Designing a minibinder for a phage gp6-like connector protein

The target is a phage gp6-like head-tail connector protein from the Terrabacteria group, or possibly one domain of it.

Target sequence: MSENMLEIVKKALLIPVTENYADEELLIHIASCRQLLITTGVPREVAESNSDPLVKALIIIFVKTNFGFKSDGTVRELPKSFDVLLRQLCLVPLASEVHGAPHE

The starting design, a 90-residue minibinder: MRREIRRLIRKAEKKVEILKEMGLEVSAKRPENLASALKKAFKEGTMSLRMIRRFLKVAIDALDELIERRVRRRPTRRNLRLLRRSKALN

A model of the two together, with the target as the first chain:
């Protein structure tokens, strides 16, 4: 867990890690995405992971969709790629149940 | 749209039962949790109907994939019957 989500997102947005002007806004969007995942039934421990590749991708997409001031009248909708990744997250077994792999 | 959402909820619940009959209750847990949380959001009005419908389709697609995977790995007569039952719900 050496890399935090803020740094991951800044890299994805091509913001130098030394540029902090967007940090507060980025942290808000990161938290909003995690809460969306929790609200839709993702376990909190999964939604709060900094290392889960699906959670990282979902947060990056969410932040790219919502970051920055947008002109009036523009509706911000998550792209279809968000749904694809959410589907993949649904296909990963719960961590506590990995030892229960199918015997069939 | 409310009628469609009720139909999608029933479909998801029936597909979860199919997975339980296939012995895949554990694998079905995440999409089951997603569908259950969306059903709660629908009843409580805490999420837009458009988002509920969108994410219910995600949950159903995941349930279908699990059912199809089971049949591919174990194409027993019972599992083929269960897959047909799942497709009849669509």
């Amino acid at each position: 867990m050496s890399e935090n989500m803020l740094e991951i997102v800044k890299k994805a947005l091509l913001i130098p890690v030394t540029e902090n002007y967007a940090d507060e806004e980025l942290l808000i969007h990161i938290a909003s995405c995690r809460q969306l995942l929790i609200t839709t039934g993702v376990p909190r421990e999964v939604a709060e992971s900094n290392s889960d590749p699906l959670v990282k991708a979902l947060i990056i997409i969410f932040v790219k969709t919502n970051f920055g001031f947008k002109s009036d009248g523009t509706v911000r909708e998550l792209p279809k790629s968000f749904d694809v990744l959410l589907r993949q997250l649904c296909l990963v077994p719960l961590a506590s149940e990995v030892h229960g792999a199918p015997h069939e | 749209m409310r009628r469609e959402i009720r139909r999608l909820i029933r479909k998801a619940e029936k597909k979860v039962e199919i997975l339980k009959e296939m012995g895949l209750e554990v694998s079905a847990k995440r999409p089951e949790n997603l569908a259950s949380a969306l059903k709660k959001a629908f009843k409580e009005g805490t999420m837009s109907l458009r988002m509920i419908r969108r994410f219910l389709k995600v949950a159903i697609d995941a349930l279908d994939e699990l059912i199809e995977r089971r049949v591919r790995r174990r194409p027993t007569r019972r599992n083929l019957r269960l897959l047909r039952r799942s497709k009849a719900l669509n």

The site on the target is mostly helical. It combines largely nonpolar surface, including L36, T40, F82, L86, C90 and L91, with the charged residues E77, D83 and R87. Loops around L78 and V92 offer backbone groups for hydrogen bonding.

All structures and outcomes here come from a structure prediction model rather than from measurement, so real binding may differ. Each mutant is built on and compared with the current lead, the best design so far.

1. What does M22Q do in the binder's first helix, where M22 has no lasting contact with the target? Prediction: The mutant ranks higher and becomes the current lead. Q22 makes no lasting contact either, so the interface does not explain the gain.

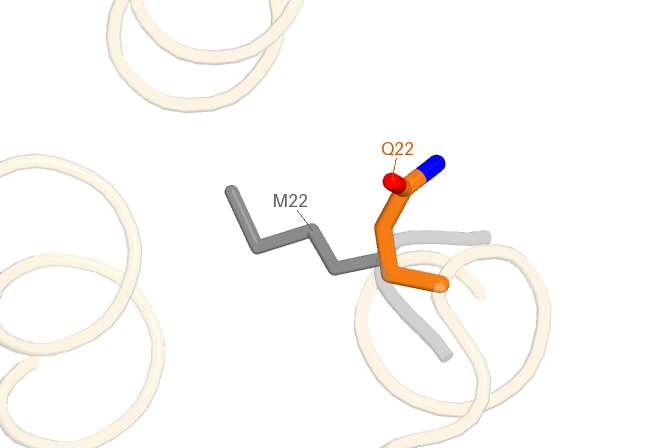
M22Q, with the old side chain gray and the new one orange; target residues, blue in these close-ups, are too distant to appear here. Only one of the repeated predictions is pictured each time, with dashes for its possible hydrogen bonds; some don't hold up in repeat predictions, and the text doesn't count them.

2. Binder E21 has no stable target partner, while L34 in helix 2 rests against target T40 and C90. How does E21D/L34M fare? Prediction: The pair is expected to enhance affinity, and both substitutions are carried forward. D21 stays out of contact, but M34 adds target L86 to leucine's partners. Binder L38 now meets target T40, and binder M47 meets target T39. The longer, flexible methionine may fit this surface better, though this mutant alone cannot assign the credit.

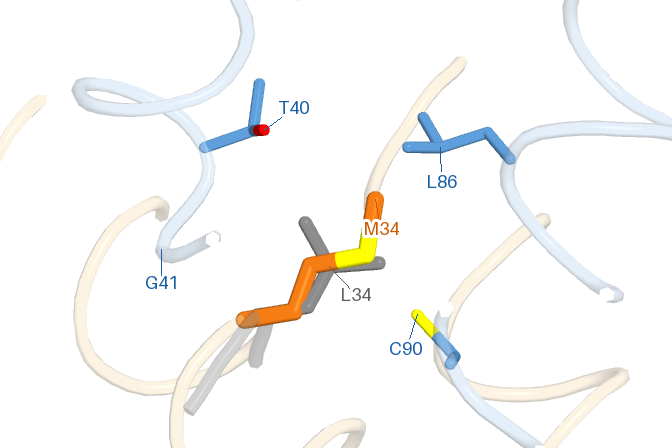
L34M beside target T40, G41, L86 and C90.

3. V58, in binder helix 3, sits against target D83, L86 and R87. What happens with V58A? Prediction: Binding is predicted to be greatly impaired. A58 only grazes D83 and R87 and no longer reaches L86, while binder R30 loses target L94. Valine's branched side chain probably fills space between the helices that a lone methyl group leaves empty.

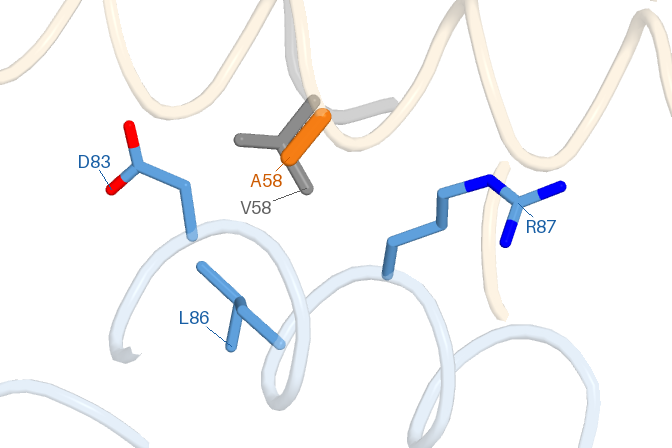
V58A with target D83, L86 and R87.

4. In binder helix 2, V26 just brushes target E97, and in helix 3, R70 has no regular target contact. Does V26K/R70Y make a difference? Prediction: The ranking is essentially unchanged, and the current lead stays. Neither new residue engages the target consistently. Although lysine could pair with the acidic E97, no lasting salt bridge appears.

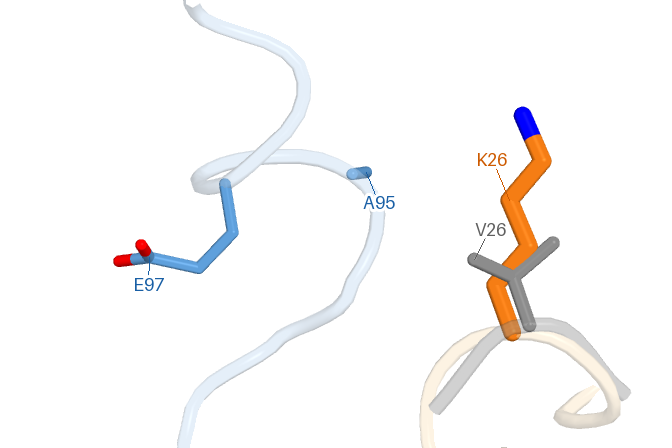
V26K near target A95 and E97.

5. What about D61G/R78K, given that D61 in binder helix 3 lightly touches target R87 and R78 in helix 4 has no persistent contact? Prediction: The mutant ranks about level with the current lead and is not kept. The G61 backbone forms a hydrogen bond to R87, while K78 remains unengaged. The aspartate's glancing contact seems dispensable, or the new bond may compensate for it.

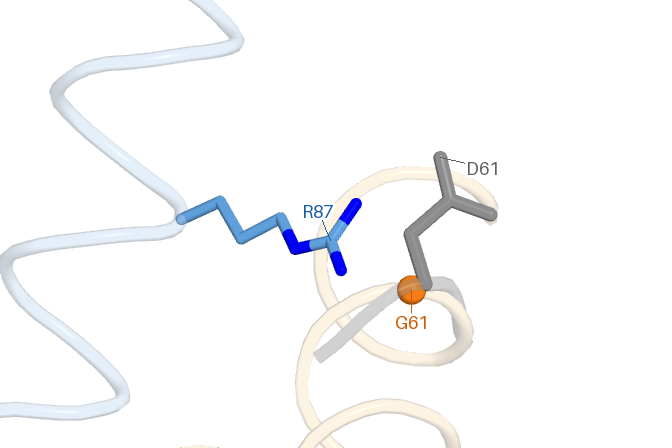
D61G next to target R87.

6. Binder M34 lies against target T40, L86 and C90. How does M34T compare? Prediction: It is inferior by the score. T34 keeps T40 and C90 and adds a hydrogen bond to the T40 backbone, but misses L86. Binder P31 loses target C90, while binder R30 picks up target P43. The added polar bond apparently cannot make up for methionine's nonpolar reach.

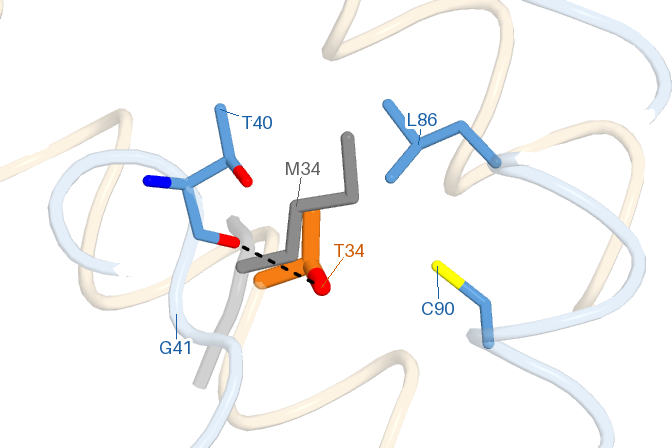
M34T among target T40, G41, L86 and C90.

7. R50, in binder helix 3, forms a salt bridge with target E77. What follows from R50K? Prediction: Expected affinity hardly changes, and the current lead keeps its arginine. K50 makes the same salt bridge, suggesting that either positive side chain can serve here.

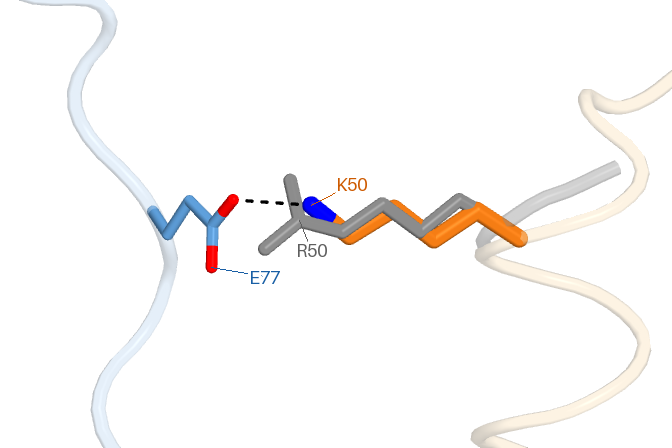
R50K with target E77.

8. In binder helix 2, R30 hydrogen-bonds to the backbone of target L89 and V92 and lies along C90, V92 and L94, while L38 touches target T40. What is the effect of R30F/L38S? Prediction: The pair is predicted to diminish binding sharply. F30 contacts target V42, P43, L89 and C90, but its ring cannot donate those hydrogen bonds. S38 drops out of the interface, binder P31 loses C90, and binder N33 gains target G41. Lost polar bonds and lost packing may both contribute.

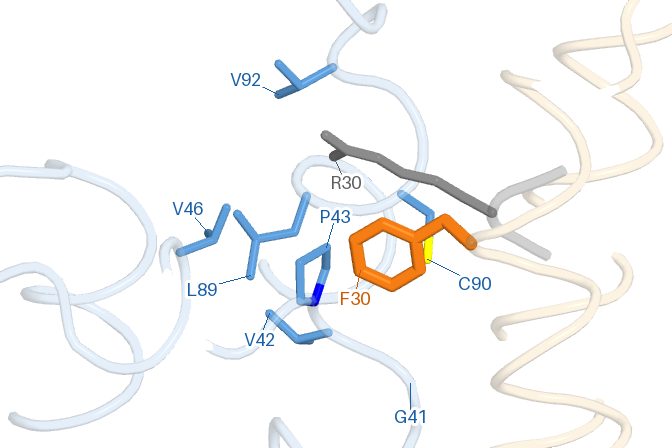
R30F with target G41, V42, P43, V46, L89, C90 and V92.

9. How does R30Y fare alone, replacing the arginine that bonds to the target backbone at L89 and V92? Prediction: This mutant ranks lower. Y30 rests against target P43, C90 and P93 without making the backbone bonds, and binder P31 again loses C90. Arginine's flexible chain and multiple hydrogen-bond donors probably suit these carbonyl groups better than a rigid ring does.

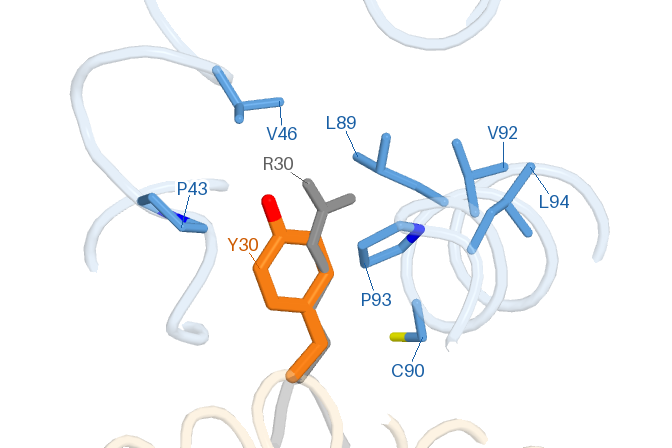
R30Y with target P43, V46, L89, C90, V92, P93 and L94.

10. Binder V26 skims target E97, and binder M34 contacts target T40, L86 and C90. Where does V26N/M34L land? Prediction: It is expected to reduce affinity. N26 makes only faint contact with target L94. L34 retains T40 and C90 but not L86, and binder L38 and M47 lose target T40 and T39, respectively. The contacts point toward position 34, although V26N could share responsibility.

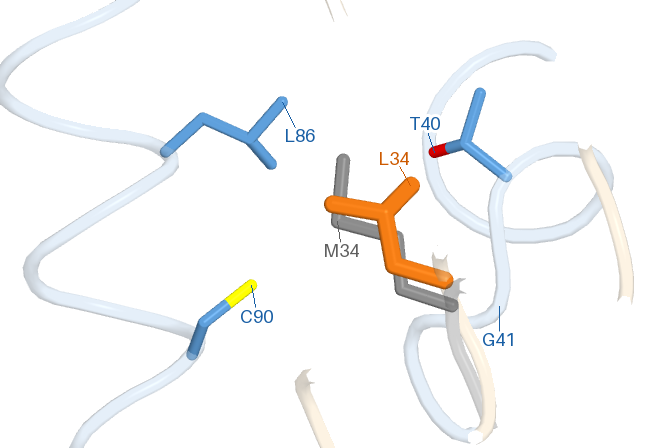
M34L beside target T40, G41, L86 and C90.

11. K43, in binder helix 2, has no sustained contact with the target. Does K43R matter? Prediction: The two designs are comparable by the score, so the current lead stands. R43 finds no target partner either, consistent with a charge-preserving swap outside the interface.

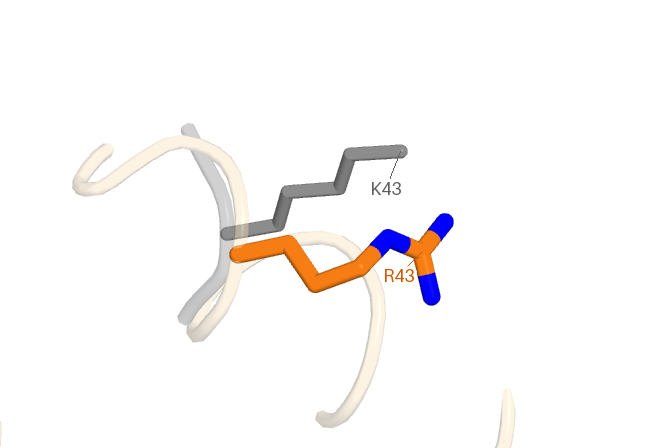
K43R, with no target residue near enough to show.

12. In binder helix 3, R54 forms a salt bridge with target D83, hydrogen-bonds to the L78 and P79 backbone, and leans on L78 and D83. Its neighbor F55 nestles against target L36, T40, F82 and L86. What does R54I/F55L do? Prediction: It ranks far lower. The model cannot place the binder reliably, so no new contacts can be read. Isoleucine lacks arginine's charge and donors, and leucine is smaller than phenylalanine; either change could be responsible.

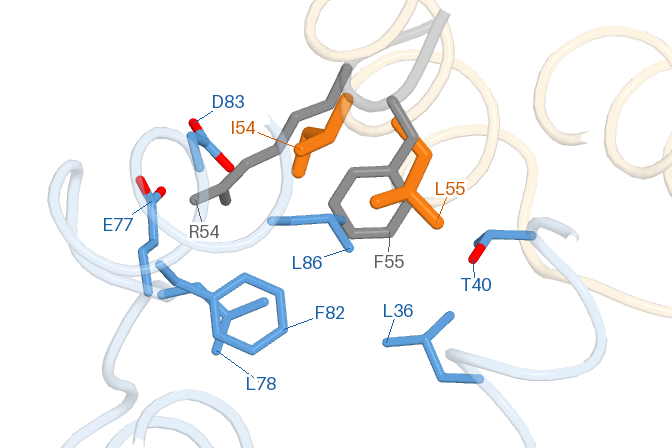
R54I/F55L with target L36, T40, E77, L78, F82, D83 and L86.

13. What does M34L do by itself, replacing the methionine that touches target T40, L86 and C90? Prediction: Restoring the starting leucine is predicted to impair binding. L34 again misses L86, and the contacts from binder L38 and M47 disappear. This isolates a benefit of methionine, probably its longer reach, and supports L34M as a source of the gain in mutant 2.

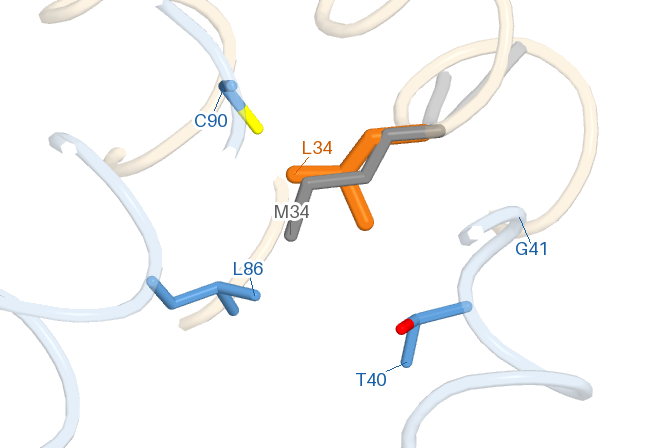
M34L and the surrounding target T40, G41, L86 and C90.

14. Binder F55 contacts target L36, T40, F82 and L86, while A62, further along helix 3, meets target L91. How does F55I/A62I perform? Prediction: It is far inferior by the score. I55 retains only T40, although I62 touches target R87 and C90 as well as L91. Binder R30 loses its hydrogen bond to target V92, binder P31 loses C90, and binder M34 loses L86. Removing the ring may leave a gap, and added bulk at 62 may shift the binder, but the effects cannot be separated.

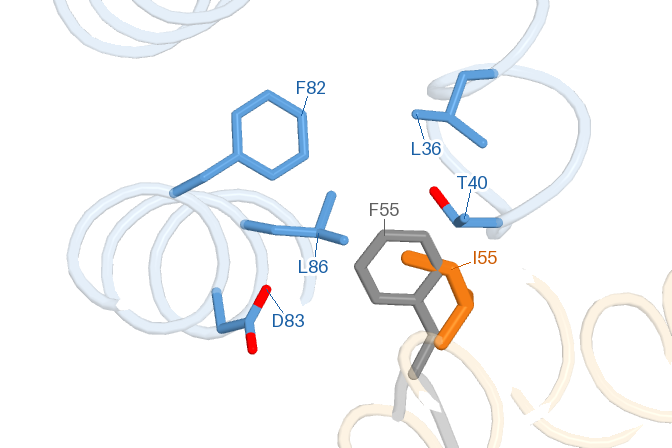
F55I with target L36, T40, F82, D83 and L86.

15. Binder R30 bonds to the target backbone at L89 and V92, while binder R54 does so at L78 and P79 and pairs with D83. What comes of R30V/R54L? Prediction: Affinity is expected to be greatly reduced, and no reliable bound arrangement emerges. Neither nonpolar side chain can reproduce arginine's polar bonds, a likely cause, though each substitution's share is unknown.

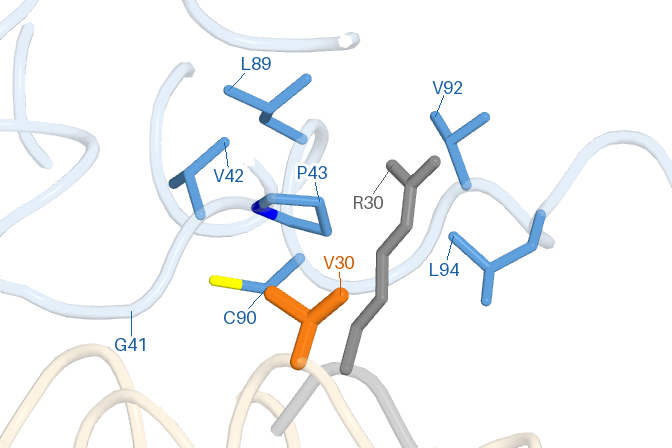
R30V with target G41, V42, P43, L89, C90, V92 and L94.

16. What happens with R54K, at the arginine that links target D83 with the L78 and P79 backbone? Prediction: The substitution is predicted to diminish binding. K54 keeps the D83 salt bridge and the L78 hydrogen bond, but loses the P79 bond and the packing against L78. Binder L38 also loses target T40. Charge alone seems insufficient here, perhaps because arginine's broad, flat tip can reach more partners at once.

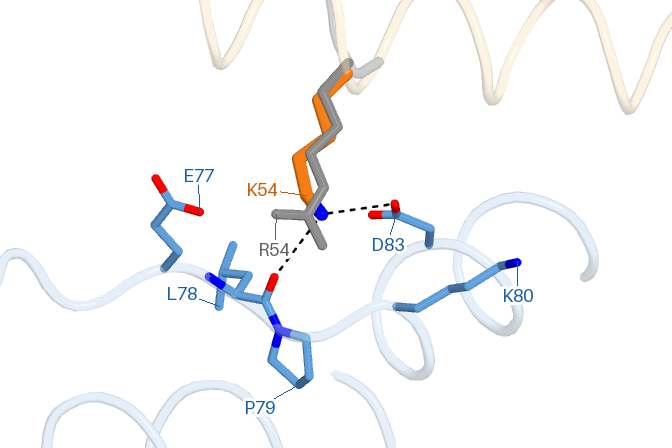
R54K with target E77, L78, P79, K80 and D83.

The best design overall is mutant 2, which carries E21D/M22Q/L34M relative to the start. It ranks far higher than the starting design, and its interface is predicted with confidence.

Final sequence: MRREIRRLIRKAEKKVEILKDQGLEVSAKRPENMASALKKAFKEGTMSLRMIRRFLKVAIDALDELIERRVRRRPTRRNLRLLRRSKALN

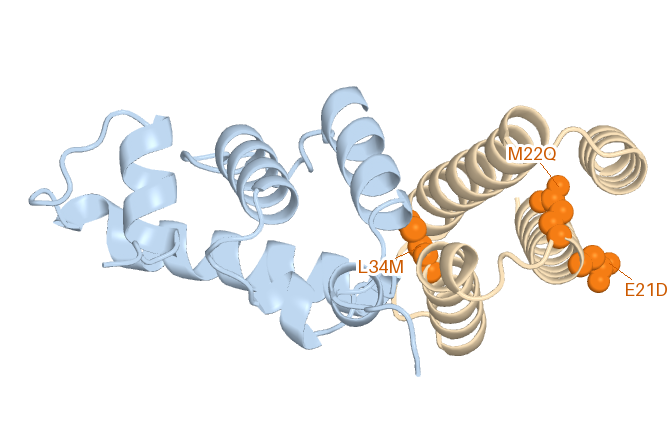
The final complex, with the target pale blue, the binder pale orange and the E21D/M22Q/L34M side chains as orange spheres.

What does this target want from a binder? The predictions favor a nonpolar center on binder helices 2 and 3, flanked by arginines that bond to the target's backbone. M34, F55 and V58 all converge on target L86. Position 34 does better with long, flexible methionine than with leucine or threonine, and position 58 does much better with valine than with alanine. A large aromatic appears to suit position 55, although it was changed only alongside other substitutions. Binder P31, A37, L38, M47, A62, E65 and L66 complete the packing around target T39, T40, C90 and L91.

On the flanks, the predictions favor arginine at binder positions 30 and 54, while position 50 accepts lysine as well for its salt bridge to target E77. Glutamine is preferred to methionine at 22 for reasons the contacts do not reveal. The changes to avoid are shortening the side chains that reach target L86, putting aromatic or nonpolar residues in place of the backbone-bonding arginines, and treating lysine as equivalent to arginine at position 54.